# Nanobody variants against a bacterial putative pre-16S rRNA nuclease

Target sequence: MRWLGLDIGQKRIGVAVSDEAEMFAFPLTVIQRTSLGADVKAVLALIAEHGVAGVVVGEPLEMSGKVGAAVLRTRVFTDALRLQYGGELIFVDERFSTVEAERVLLSADTSRARRKQVVDKVAASVILQQHLERKKA

Starting nanobody, numbered sequentially along the chain: DVQLVESGGGLVQPGGSLRLSCAASESILSLLAIAWYRQGPGEQRELVAVILLTGTTKYADSVKGRFTISRDNAKNMVYLLMSNLRPEDTAVYYCNRNEFAPWGQGTQVTVSS

The two are predicted to dock like this:
């Protein structure tokens, strides 16, 4: 089945998508946030356009494991999404995948400006890839 | 808008080897990932191998140990070296940045005795 990965930030939503065989999570796009309703519609449109059957969302826990403001903002978005999206929706702990995302970005990018432009969709692909690897176990 | 053009396909016997080429219209340093896909007769297109800008690679289980993806940044080329080919590797092979970007024409690989 095809999965969509989301890295939900304050200003932007990073989006990644898997292949049907669940082998690899590709960075797809970045949604520039405007309003909760518009942002949810944009995600629903991507779900429909790409034939997505499941959604993975990064859970930005504090390094202590506590729920902070970032998790609460994520829950506001996913609660609104759930009102219109009835498919599978799971959370992946992204505390320990942040090191991987930073490593990829530092080794892959030649400029700070380019890193800022792509970081959200790369982070989404790391989140989604973690889910795909766990399913293989 | 980076265009990718496939070449190097052909007819080979089982156990043979081929090297496919993916030529980019501009620097491949602009692409975070480049992948090879294939579509066999009557089948859906499937992901075969991925190479990241970092050089990290991933392979489908069906080709692991037999296929090698590589990149030459100076030439703006990505390659797929296929070894120990089997009849089930018969397909049109495509390179792309993901499955939603525009597809090239692909290159036919036929493995037949």
């Amino acid at each position: 089945m095809r999965w969509l990965g989301l890295d939900i930030g304050q200003k932007r939503i990073g989006v990644a998508v898997s292949d049907e065989a669940e082998m690899f999570a590709f960075p797809l796009t970045v949604i520039q946030r405007t309003s909760l309703g518009a942002d949810v519609k944009a995600v629903l449109a991507l779900i429909a356009e790409h034939g997505v059957a499941g959604v993975v969302v990064g859970e930005p826990l504090e390094m202590s494991g506590k729920v902070g403001a970032a998790v609460l903002r994520t829950r506001v978005f996913t609660d609104a999404l759930r009102l219109q999206y009835g498919g599978e929706l799971i959370f992946v702990d992204e505390r320990f995948s942040t090191v991987e995302a930073e490593r990829v970005l530092l080794s892959a990018d030649t400029s700070r400006a380019r890193r800022k432009q792509v970081v959200d969709k790369v982070a989404a692909s790391v989140i989604l890839q973690q889910h795909l690897e766990r399913k293989k176990a | 808008d980076v265009q990718l053009v496939e070449s190097g396909g052909g007819l080979v016997q089982p156990g043979g080897s081929l090297r496919l080429s993916c030529a980019a219209s501009e620097s491949i340093l602009s692409l975070l990932a480049i992948a090879w896909y294939r579509q066999g007769p009557g089948e859906q297109r499937e992901l075969v191998a991925v190479i990241l800008l970092t050089g990290t690679t991933k392979y489908a289980d069906s080709v692991k140990g037999r296929f090698t993806i590589s990149r030459d940044n100076a030439k703006n080329m990505v390659y797929l070296l296929m070894s120990n080919l089997r009849p089930e590797d018969t397909a049109v092979y495509y390179c792309n940045r993901n499955e939603f970007a525009p597809w090239g024409q692909g290159t036919q690989v036929t493995v037949s005795s």

All structures and binding outcomes here come from prediction, not measurement.

## L31→D

Would the L31→D variant be a stronger or a weaker candidate for binding the target? Far weaker, the prediction suggests. Binder L31, in CDR1, only grazes target R114, yet with aspartate there the nanobody cannot be placed reliably. So light a contact does not explain so large a loss. The starting design remains the parent, the best design so far, on which the next variant is built.

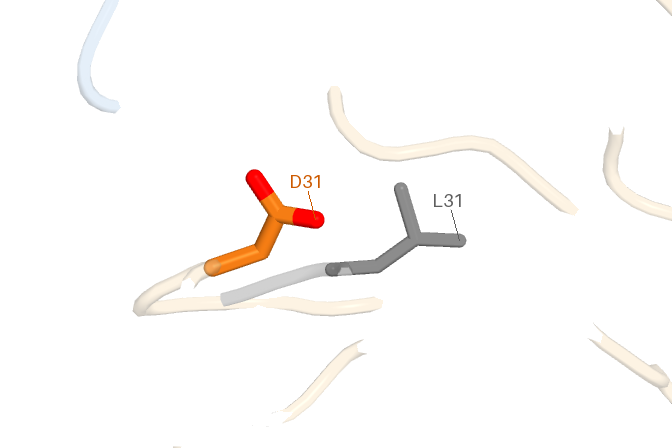
L31→D, with the old side chain in gray and the new in orange; target residues, blue elsewhere, are too distant to be drawn. Only one of the repeated predictions is pictured each time, with dashes for its possible hydrogen bonds; only those that persist from model to model count as bonds in the text.

## S30→N

Is the interaction with the target likely to be reinforced by S30→N? No, it is predicted to stay much as it is. Binder S30, in CDR1, makes a backbone hydrogen bond with target R114, whereas asparagine only brushes that residue. The bond may therefore contribute little. The parent keeps serine.

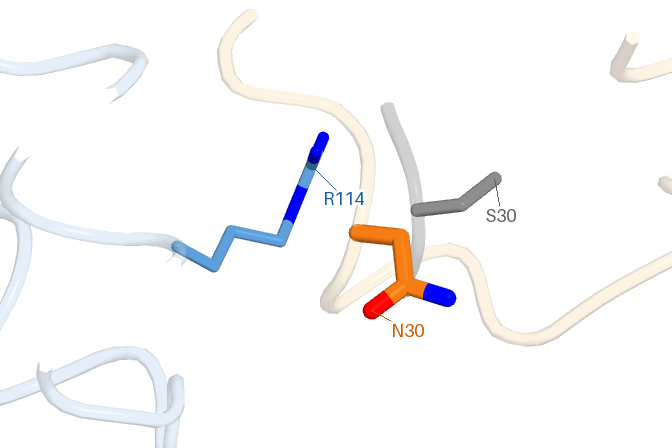
Binder S30→N beside target R114.

## A35→K

Does A35→K compromise predicted binding relative to the parent? Yes, severely. Binder A35, in CDR1, rests its methyl group against target F26, and the lysine variant has no dependable modelled pose. A long, charged side chain probably cannot fit where alanine meets the aromatic ring. Alanine stays.

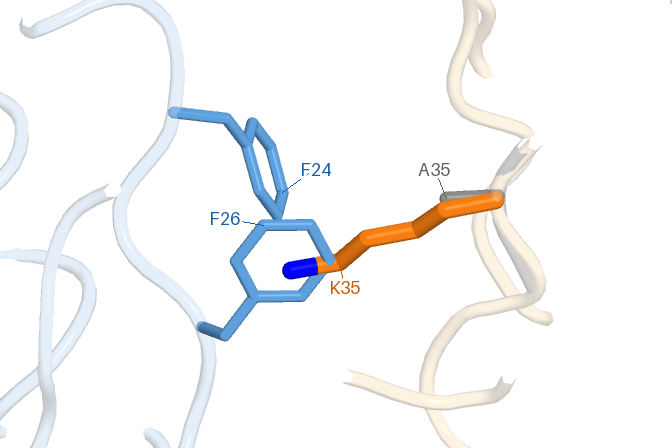
Binder A35→K, overlaid on the parent's pose, with target F24 and F26.

## L29→R and T54→E

Would the variant with L29→R and T54→E be a stronger or a weaker candidate? Stronger, by prediction. Binder position 29, in CDR1, has no consistent target contact as leucine or arginine. In CDR2, T54 only skims target V104 and S107, while E54 packs against V104 and A108 on a target helix. Binder L32 also gains contact with target V118.

Glutamate's longer reach is a plausible explanation, although this variant alone cannot divide the credit. Both substitutions enter the parent.

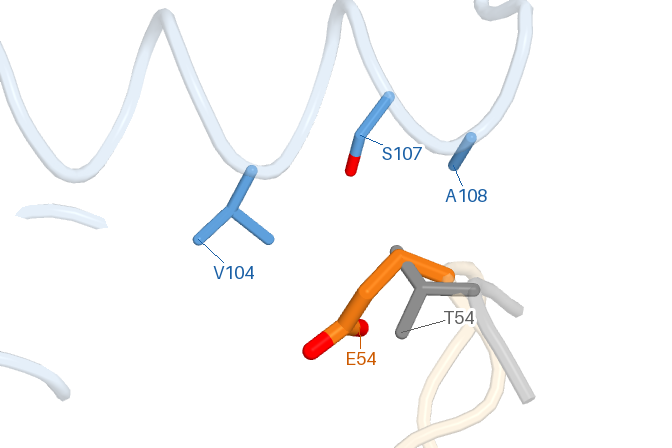
Binder T54→E with target V104, S107 and A108.

## E54→S

Is the interaction likely to be reinforced by E54→S? No, the modelled interaction is undermined. Binder E54 lies against target V104 and A108, but serine makes only glancing contact with these and S107. Because R29 is unchanged, this comparison shows that position 54 matters in its own right. Serine, like threonine, seems too short to settle against the helix, while glutamate's methylene groups can reach it. E54 is retained.

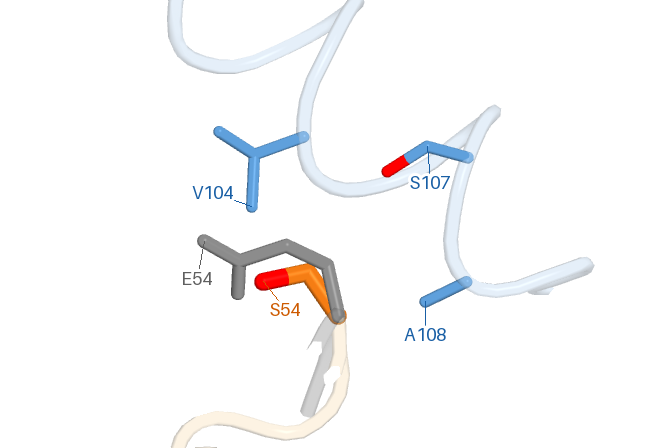
Binder E54→S with target V104, S107 and A108.

## L32→Q

Does L32→Q compromise binding relative to the parent? Yes, it is expected to. Binder L32, in CDR1, nestles against target P27, V118 and V122, all nonpolar. Glutamine touches P27, V104 and V122 only lightly, and binder E54 loses its packing against target V104. A polar amide probably suits this greasy patch less well than leucine's branched hydrocarbon. The parent keeps leucine.

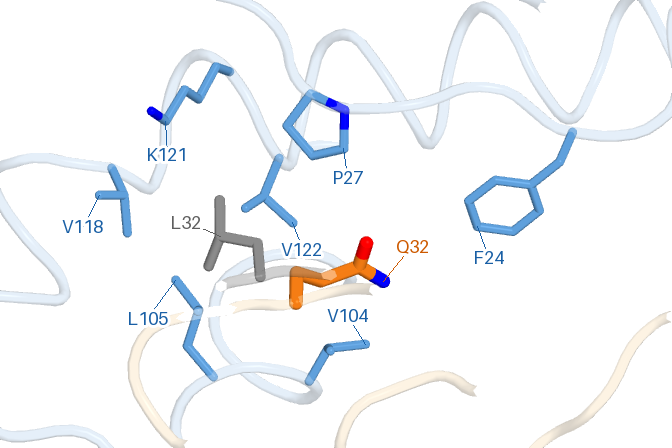
Binder L32→Q among target residues including P27, V104, V118 and V122.

## N98→H

Would the N98→H variant be a stronger or a weaker candidate for binding? Stronger, according to the prediction. Binder N98, in CDR3, packs against target F26. Histidine preserves that contact and adds target L28. Its flat ring offers more surface than an amide, which may let it span both strand residues. H98 is carried forward with R29 and E54.

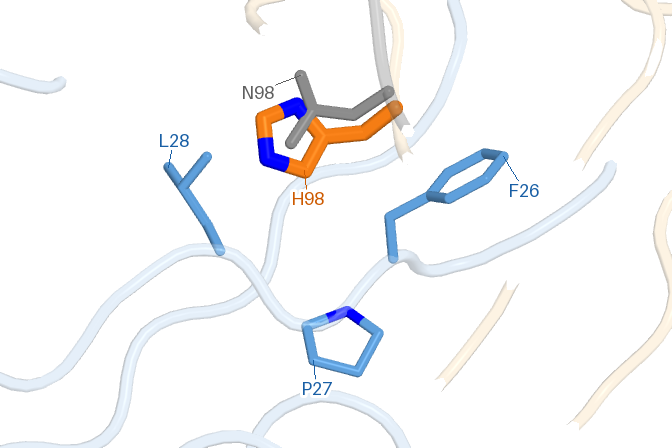
Binder N98→H with target F26, P27 and L28.

## S30→N alongside R29, E54 and H98

Is S30→N likely to reinforce the interaction in this parent? No, predicted binding is again about the same. This time binder S30 only brushes target R114, and it is asparagine that makes the backbone hydrogen bond. Neither losing the bond earlier nor gaining it now shifts the outcome appreciably, so a hydrogen bond in a model need not signal an advantage. Serine stays.

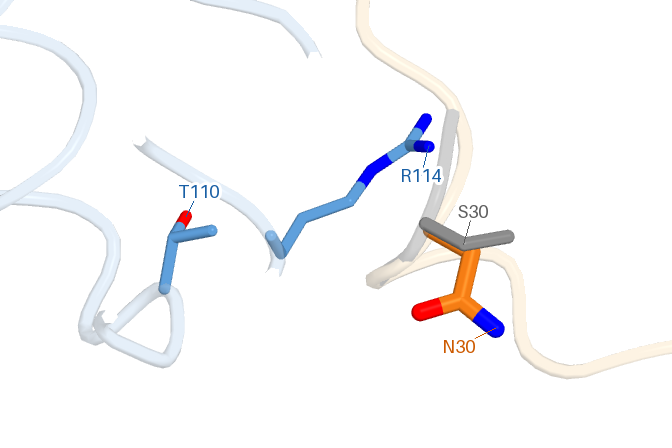
Binder S30→N with target T110 and R114.

## L53→N and F100→N

Do L53→N and F100→N compromise predicted binding relative to the parent? Yes, by a wide margin. Binder L53, in CDR2, leans on target A108, while F100, in CDR3, sits against target R2, V17 and H50. With two asparagines, no convincing complex emerges. Removing hydrophobic surface at two sites is a likely cause, but either substitution could account for most of the damage. Neither is kept.

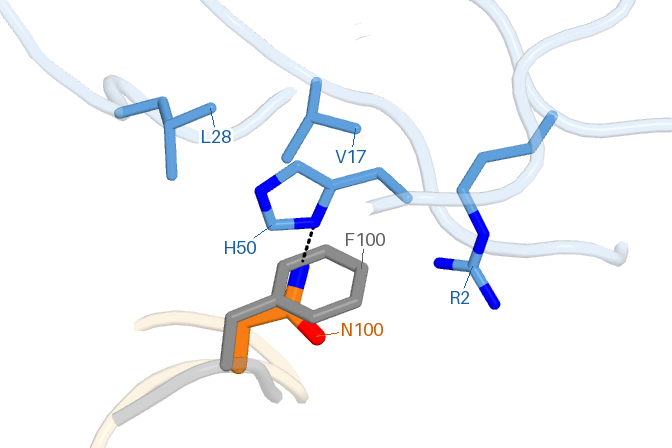
Binder F100→N with target R2, V17, L28 and H50.

## Y59→F

Would the Y59→F variant be a stronger or a weaker candidate? Neither; it is predicted to be roughly equivalent. Binder position 59, in CDR2, makes marginal contact with target M23 whichever ring it carries. Tyrosine's hydroxyl, the only difference between the two, appears to matter little here. The parent retains Y59.

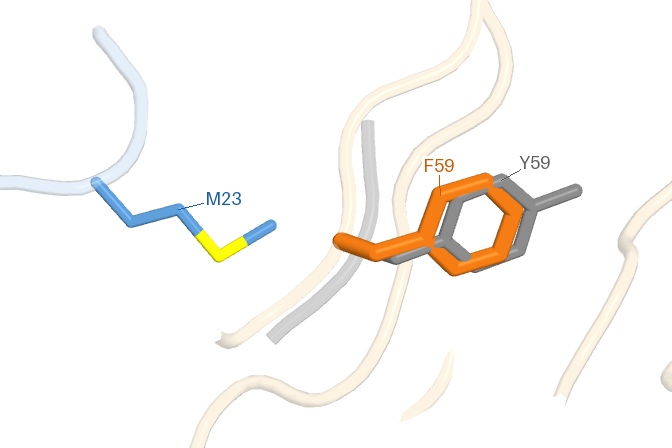
Binder Y59→F beside target M23.

## H98→V

Is the interaction likely to be reinforced by H98→V? No, it is predicted to be badly undermined. Binder H98 covers target F26 and L28, and with valine the nanobody has no trustworthy placement. Hydrophobicity alone is apparently insufficient, even beside two nonpolar residues. Histidine and asparagine both end in flat, polar groups, and short, β-branched valine may lack the necessary reach or shape. Histidine stays.

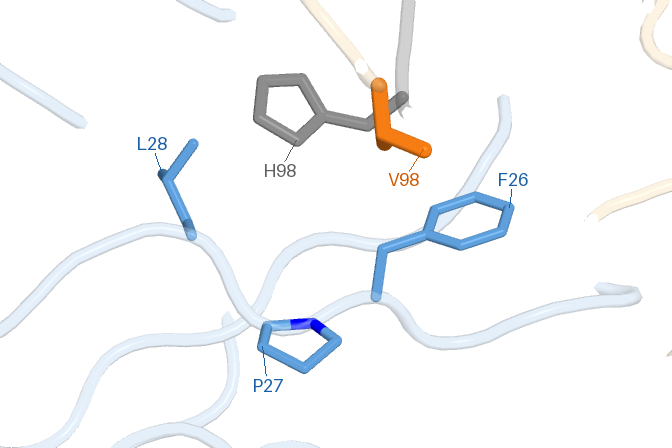
Binder H98→V with target F26, P27 and L28.

## A33→V

Does A33→V compromise binding relative to the parent? No, it is a predicted improvement. Binder A33, in CDR1, scarcely reaches target F24 and F26, whereas valine packs against both and against P27. Its two extra methyl groups probably fill spare room over this hydrophobic stretch. Binder V50 gives up its contact with target F26, but the exchange appears worthwhile. V33 joins the parent.

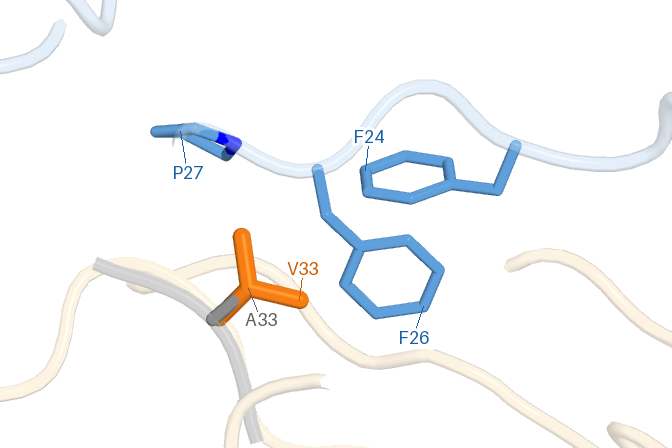
Binder A33→V with target F24, F26 and P27.

## L32→K and E99→H

Would the variant with L32→K and E99→H be a stronger or a weaker candidate? Much weaker, as modelled. In the parent, binder L32 contacts target P27 and V122, and binder E99, in CDR3, forms a salt bridge with target R2. The variant has no reliable pose. Lysine brings charge to a nonpolar patch and histidine removes the arginine's negative partner, so either or both could be responsible. The parent is unchanged.

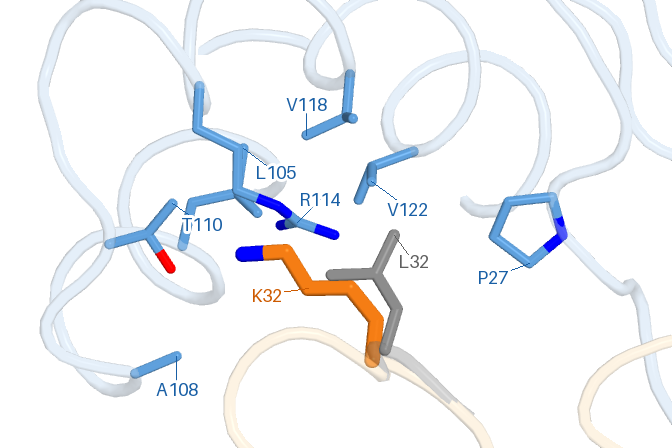
Binder L32→K, overlaid on the parent's pose, with target residues including P27, V118 and V122.

## S30→Y

Is the interaction likely to be reinforced by S30→Y? No, it is expected to weaken. In this parent, binder S30 again has its backbone hydrogen bond with target R114, a residue that tyrosine merely grazes. The asparagine variants suggest that this bond is dispensable, so its loss is a poor explanation. The bulky ring may be awkward for the loop, though the contacts do not establish that. Serine is retained.

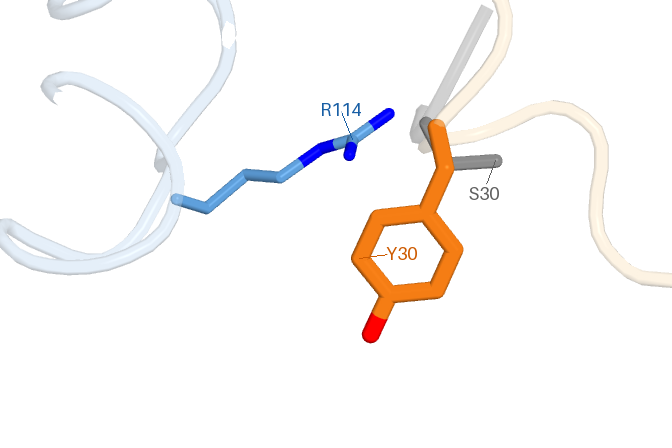
Binder S30→Y beside target R114.

## A35→G and F100→D

Do A35→G and F100→D compromise binding relative to the parent? Yes, the computed loss is large. Glycine removes the methyl group that binder A35 sets against target F26. Aspartate replaces the ring that binder F100 lays on target R2, V17 and H50. Although an acid might seem a good partner for R2, the variant yields no credible binding arrangement. Lost packing is a reasonable inference, but the two effects cannot be separated. Both substitutions are dropped.

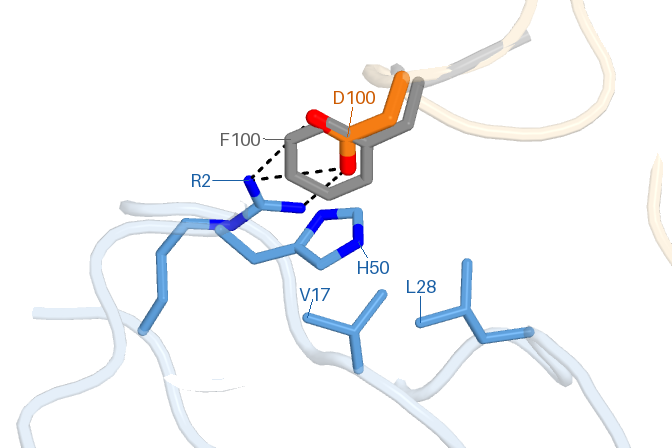
Binder F100→D with target R2, V17, L28 and H50.

## E99→H and F100→V

Would the variant with E99→H and F100→V be a stronger or a weaker candidate? Far weaker, the prediction indicates. Both binder residues normally engage target R2: E99 through its salt bridge, and F100 through packing that extends to target V17 and H50. With both replaced, the nanobody's placement becomes uncertain. Histidine lacks the negative charge and valine lacks the broad aromatic face, and either deficit may matter. The parent keeps E99 and F100.

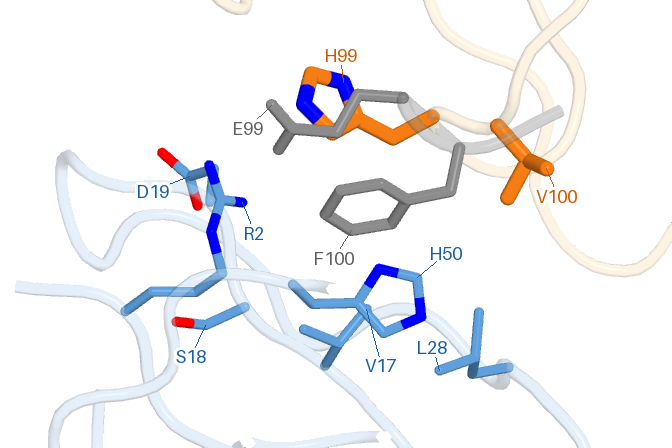
Binder E99→H and F100→V, overlaid on the parent's pose, with target residues including R2, V17 and H50.

## The resulting design

The best design overall carries L29→R, A33→V, T54→E and N98→H. Its predicted binding is far better than that of the starting nanobody, and its interface is modelled with moderate confidence.

Final sequence: DVQLVESGGGLVQPGGSLRLSCAASESIRSLLVIAWYRQGPGEQRELVAVILLEGTTKYADSVKGRFTISRDNAKNMVYLLMSNLRPEDTAVYYCNRHEFAPWGQGTQVTVSS

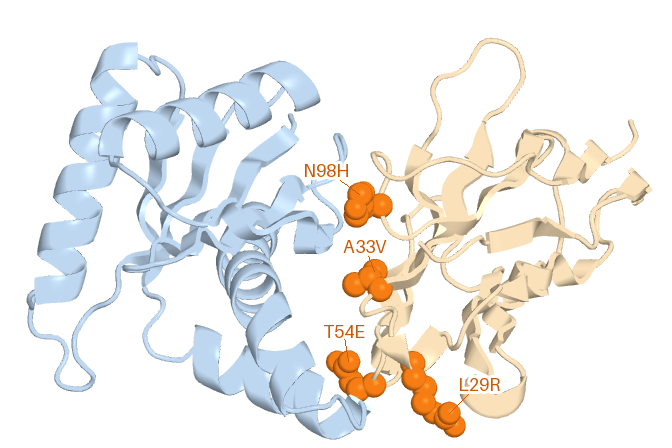
The final complex, with the target in pale blue, the binder in pale orange and the side chains that differ from the start as orange spheres.

## What this target wants from a binder

The predictions favor close, mostly nonpolar coverage of the target strand residues F24, F26, P27 and L28. On the binder, that means valine rather than alanine at 33, a small side chain such as alanine at 35, and histidine's ring at 98. Leucine at 32 links target P27 with V122. Binder V50 and L52 cover target F24, and framework L47 meets target D19, M23 and F26, although these three binder positions are untested.

Around this core, the favored design pairs an acid at binder 99 with target R2 and sets an aromatic ring at 100 against target R2, V17 and H50. Binder L53 rests on target A108. Evidence for these three positions comes only from paired substitutions. Binder K58, also untested, forms a salt bridge with target E133. Glutamate is preferred to serine at binder 54, though its helix packing is not among the final model's main contacts.

The predictions argue against aspartate at binder 31, glutamine at 32, lysine at 35, valine at 98 and tyrosine at 30, and every variant that replaces E99 or F100 fares far worse. Asparagine at 30 and phenylalanine at 59 are tolerated, with no predicted gain.